Designing a small helical binder for the phosphocarrier protein HPr

The site on HPr from Anaerobiospirillum posed a problem of mixed chemistry. Across a pair of helices and an adjoining loop, small and hydrophobic residues lay side by side with arginines and lysines. Covering hydrophobic surface is generally favorable, whereas stripping water from a charge is costly, and here a binder could hardly do one without risking the other. Every structure and outcome described here was computed, so statements about binding reflect the predicted quality of an interface and were never checked by experiment.

The target sequence was: MIEVTYKLTDPRGMHARPAGQLVKVLSGFKSSVQLGSGANRVDGKRLLAVMKLAMQQGDDLTLVFEGEDEAEAAKTAEEFLKQNL

The starting design, a 94-residue minibinder, was: MEEIIKYLEEVIKKLRENGEISEEDHERLIEILRNDLVKYVKDEELKEELEILAEDFYQLFEFESKELSEKEKEIVKNFRLERLEFLIEKLKSQ

This first working design had no reliably predicted position on HPr. Each mutant was made from the working design of the moment and compared with it. Mutations always refer to the binder, and target residues are identified as HPr's or the target's.

V76→F, in the binder's fourth helix, seemed in the prediction to hurt binding. It replaced a small branched side chain with a bulky aromatic ring. Neither version settled on the target, so there were no dependable contacts to explain the decline, and valine stayed.

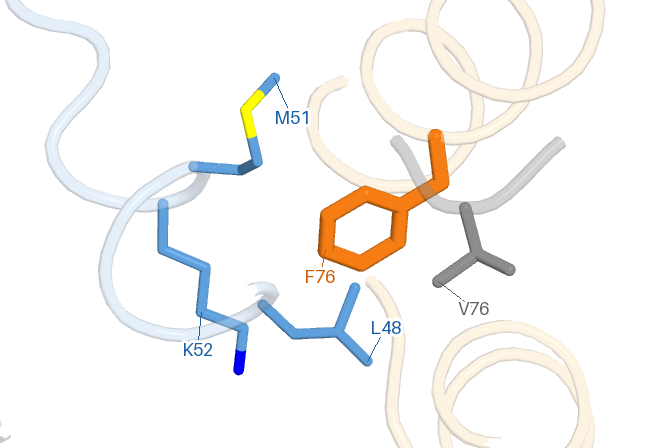
V76→F is shown near target residues L48, M51 and K52, with the old side chain in gray, the new one in orange and the target's residues in blue. Only one of the repeated predictions is pictured each time, with dashes for its possible hydrogen bonds; a bond that most other predictions lack is treated as absent in the text.

Bearing E82→Q, also in the fourth helix, the binder was predicted to bind less strongly. Glutamine kept the shape of glutamate while removing its charge. The placement on HPr remained uncertain, so the loss could not be traced to any interaction, and the mutation was dropped.

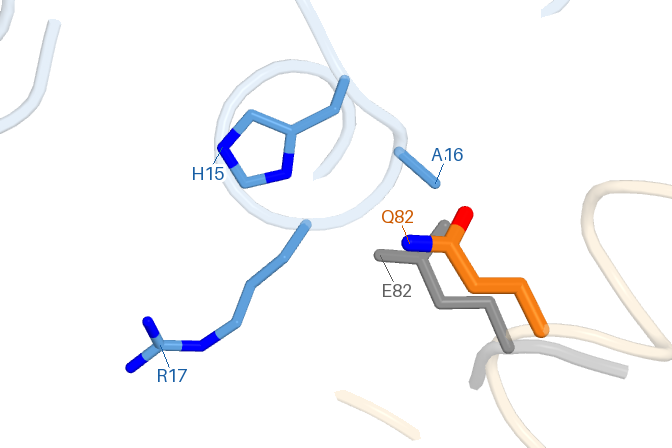
E82→Q is shown with target residues H15, A16 and R17.

The F86→Y mutant's predicted affinity was about the same as that of the working design. Adding a hydroxyl to this fourth-helix ring left the binder without a defined way of docking, and the mutation was not kept.

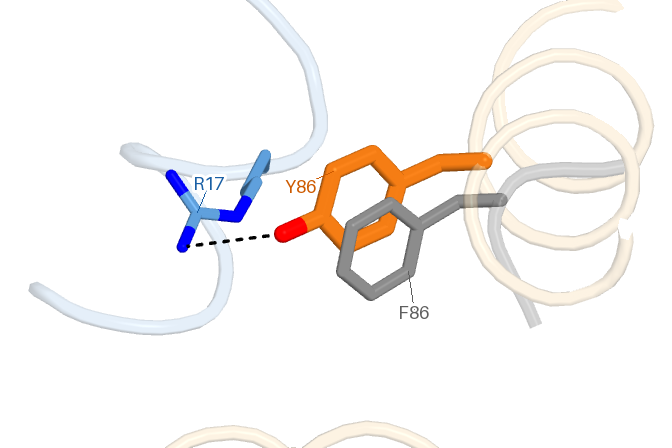
F86→Y is shown beside the target's R17.

With E49→I, the modelled complex weakened. An acid in the third helix became a branched hydrocarbon, unable to form salt bridges or side-chain hydrogen bonds. No trustworthy interface before or after showed whether that was the cause. E49 was retained.

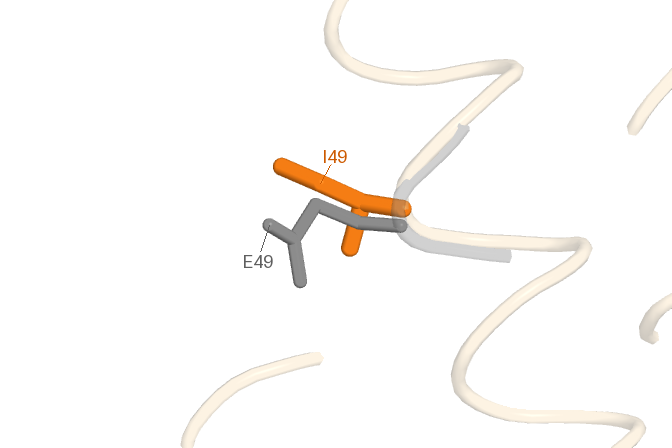
E49→I is shown with the old binder laid onto the new pose and no target residue close enough to draw.

E64→D appeared to make little difference to predicted binding. This mutant did, however, take up a defined position, with the shorter acid in the third helix forming a salt bridge to HPr's R46 and resting against its L48. That suggested a carboxylate could find a partner on the target's loop, but without an overall gain the working design stayed as it was.

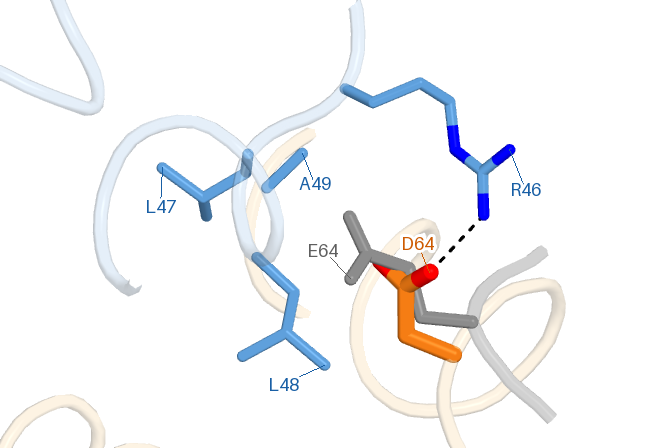
E64→D is shown with target residues R46, L47, L48 and A49.

Carrying E82→M, the binder was expected to hold HPr less tightly. A flexible hydrophobic side chain thus fared poorly here, as the neutral amide had. Once more the docking was too uncertain to supply a reason, and the glutamate stayed.

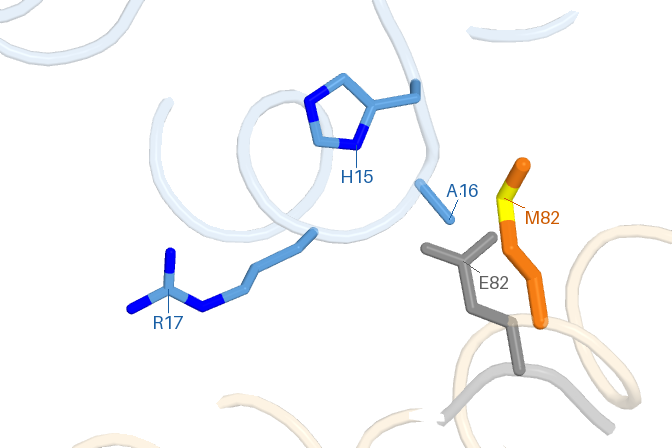
E82→M is shown with target residues H15, A16 and R17.

For the I75→L mutant, computed affinity was essentially maintained. The swap moved a branch point in a fourth-helix side chain while preserving its size and hydrophobicity. Neither isomer gave a credible complex, and isoleucine was kept.

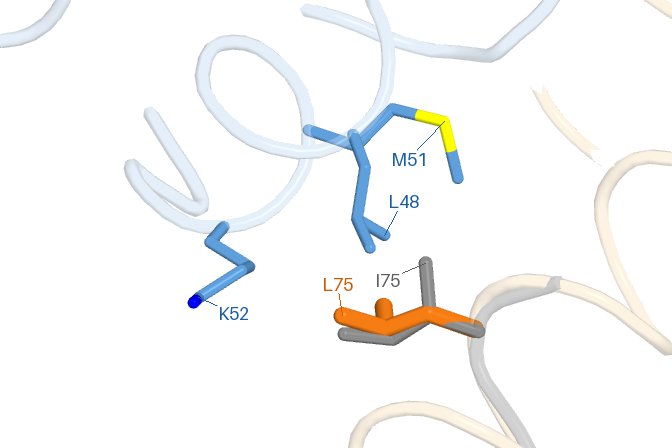
I75→L is shown with target residues L48, M51 and K52.

Owing to the combination of V76→E, F79→Y and R83→K, the predicted complex weakened. Along the fourth helix, a hydrophobic residue became an acid, a ring gained a hydroxyl, and one base replaced another. With the mutations made together and the binder still unplaced, none could be singled out, and all were discarded.

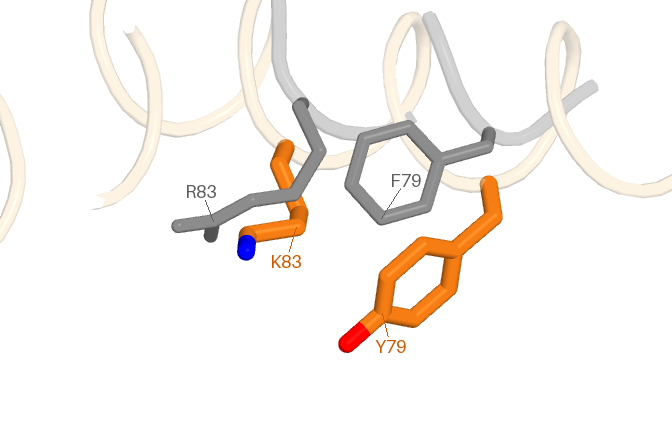
F79→Y and R83→K are shown with the old binder laid onto the new pose and no target residue close enough to draw.

Together, E2→S, D56→E and F86→W seemed to help predicted binding greatly. Where the starting design had no settled interface, this mutant docked with confidence. E56, in the third helix, lay against HPr's G20 and L47, and W86, in the fourth, lay against its R17. S2, in the first helix, made no lasting contact with the target.

The extra methylene of glutamate may have helped it reach the surface exposed at the glycine, and a broad indole ring is a good partner for an arginine side chain. These were only inferences, since no mutation was tested separately. All three were carried into the new working design.

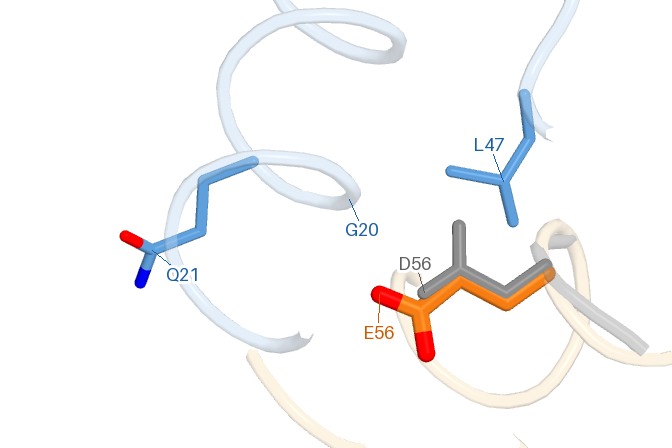
D56→E is shown with target residues G20, Q21 and L47.

Bearing I52→T, E55→D and R83→W, the binder was predicted to bind far less strongly, and its defined position on HPr disappeared. In the working design, I52 of the third helix had leaned on the target's K24, while nearby E55 had no persistent partner. R83 had touched the target's A16 and R17, despite bringing positive charges close together.

Removing that apparent repulsion was not enough to make the set favorable. A smaller, more polar residue at 52 or a rigid ring at 83 could each have spoiled the fit, but the blame could not be divided. The set was rejected.

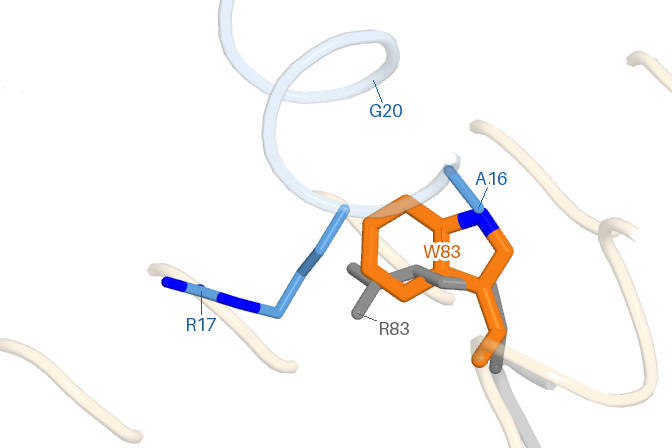
R83→W is shown with target residues A16, R17 and G20.

The F63→D mutant's predicted affinity increased greatly. The phenylalanine, in the third helix, had merely rested against HPr's R46. Aspartate formed a salt bridge with that arginine and also touched the target's L48. Its neighbors on the binder joined in, with E62 gaining a salt bridge to R46 and Q59 coming to lie against it.

The likely explanation was that this exposed arginine was better served by opposite charge than by an aromatic cover, and that removing the ring let the surrounding helix engage it. This single mutation was adopted into the working design.

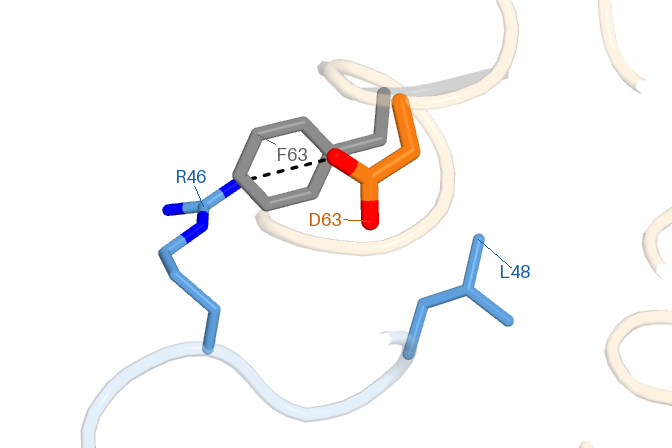
F63→D is shown with target residues R46 and L48.

Owing to E56→M, the modelled complex strengthened. Glutamate had touched HPr's G20 and L47, and methionine kept those contacts while also reaching its V23. Elsewhere on the binder, I52 came against the target's G20, and E55 formed a salt bridge with the target's K24.

Glycine, valine and leucine side chains offer a carboxylate nothing in return for lost water, so a flexible, uncharged chain probably suited this shallow patch better. M56 became part of the working design.

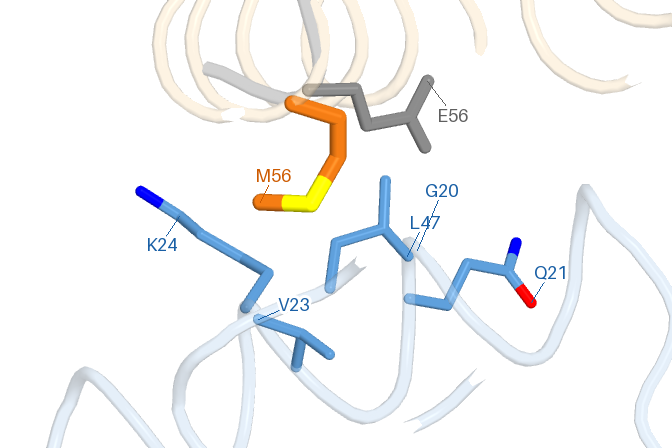
E56→M is shown with target residues G20, Q21, V23, K24 and L47.

S65→A seemed not to matter for predicted binding. Neither serine nor alanine at this third-helix position made steady contact with HPr. The binder's I52 lost its contact with the target's G20, evidently at little cost. The mutation was not carried forward.

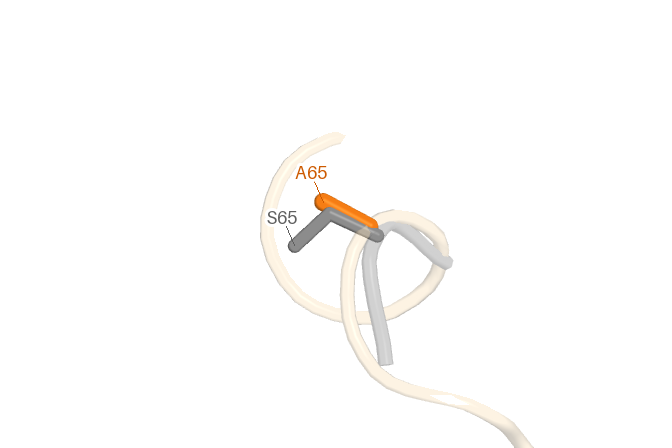
S65→A is shown with no target residue close enough to draw.

With E48→K, M56→E and S65→A, the binder was predicted to bind less strongly. E48, in the third helix, had only grazed HPr's K24, and lysine there had no stable contact. Glutamate at 56 still met the target's G20 and L47 but no longer reached V23, and the binder's I52 drew away from the target's G20 and Q21.

S65→A had been neutral alone and methionine had already outperformed glutamate, so the reversal at 56 was the likeliest cause. Placing a lysine near the target's K24 may also have contributed. The working design was unchanged.

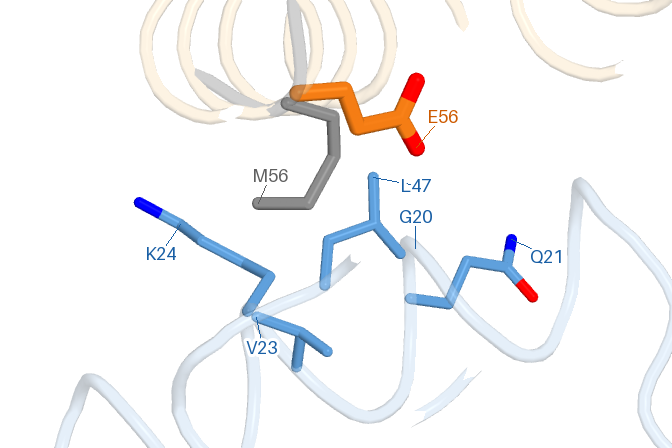
M56→E is shown with target residues G20, Q21, V23, K24 and L47.

Computed affinity fell steeply in the mutant combining E48→N, I52→L and D63→S. Serine at 63 lost the salt bridge to HPr's R46 and only brushed its L48. Leucine at 52 kept the target's Q21 and K24 but not G20, and N48 gave up the faint contact with K24. The binder also lost the hydrogen bond from E49 to the target's Q21, along with the contacts of M56 with V23 and of Q59 with R46.

The third helix thus appeared to loosen along its length. Loss of the acid at 63 was a plausible main cause, since a side chain that was small but uncharged could not pair with R46, though the accompanying mutations prevented a firm assignment. None was kept.

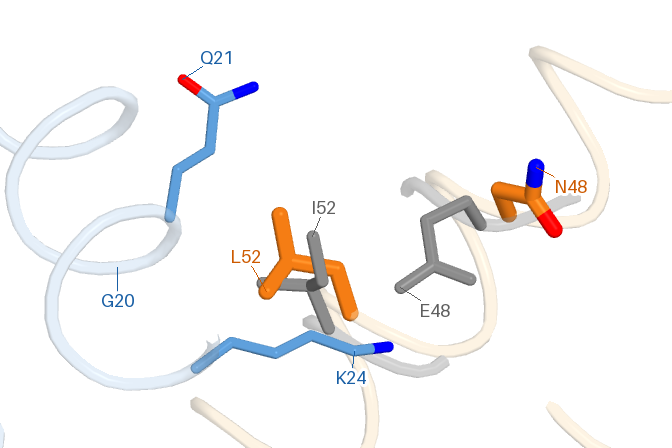
I52→L and E48→N are shown with target residues G20, Q21 and K24.

With I52→W alone, the predicted complex weakened. Tryptophan preserved isoleucine's contacts with HPr's G20, Q21 and K24 and extended to its R17. In the fourth helix, however, E82 and R83 lost the target's A16, and W86 lost R17. The large ring probably crowded the area and displaced the neighboring helix, so a local gain came at a wider cost. Isoleucine stayed.

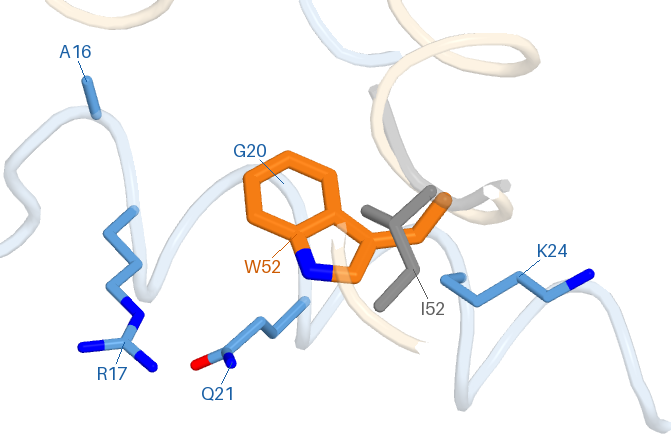
I52→W is shown with target residues A16, R17, G20, Q21 and K24.

E82→V seemed to leave predicted binding unaffected. Valine touched HPr's A16 just as glutamate had, suggesting that this contact did not need a charge. The contacts did not explain why glutamine and methionine had fared worse here, though those had been tried in a binder with no settled position. The mutation was not adopted.

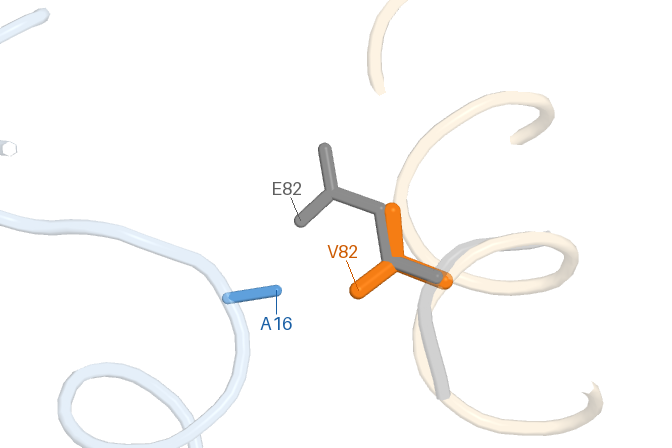
E82→V is shown beside the target's A16.

The best design overall was the working design reached with E56→M. It differed from the start by E2→S, D56→M, F63→D and F86→W, was predicted to bind far better, and had a confidently modelled interface built from its third and fourth helices.

Its sequence was: MSEIIKYLEEVIKKLRENGEISEEDHERLIEILRNDLVKYVKDEELKEELEILAEMFYQLFEDESKELSEKEKEIVKNFRLERLEWLIEKLKSQ

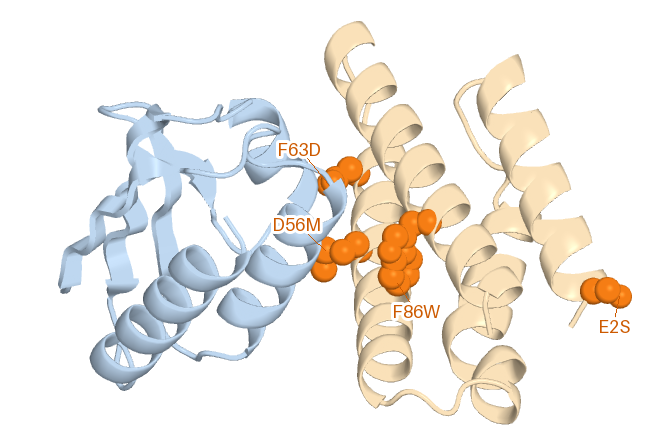
The final complex is shown with the target in pale blue, the binder in pale orange and the side chains that differ from the start as orange spheres.

Taken together, the predictions favored a hydrophobic center bordered by acids that met HPr's basic residues. The clearest preferences were for aspartate at binder position 63, sharing the target's R46 with E62, and for methionine at 56, over the target's G20, V23 and L47. Position 52 did best with isoleucine, a medium-sized hydrophobic side chain against the target's G20, Q21 and K24. Tryptophan at 86 covered the target's R17, although its own contribution was never isolated.

Other positions had support from the modelled contacts rather than from a direct test in the docked binder. The acids E49, E55 and E72 paired with the target's R17, K24 and K52, respectively, and Q59 hydrogen-bonded to the target's backbone at K45 and L47. The hydrophobic L60, I75, V76 and F79 between them covered the target's A16, L47, L48 and M51. Positions 65 and 82 tolerated alanine and valine, respectively, without benefit.

The predictions argued against an acid at 56, an uncharged residue at 63, and a ring at 52 bulky enough to disturb the fourth helix. They also gave no support to replacing R83 merely because it sat near the target's R17, although that change was only tried alongside others. What they favored was a close fit of both helices at once, with hydrocarbon over the hydrophobic patch and carboxylates at its charged rim.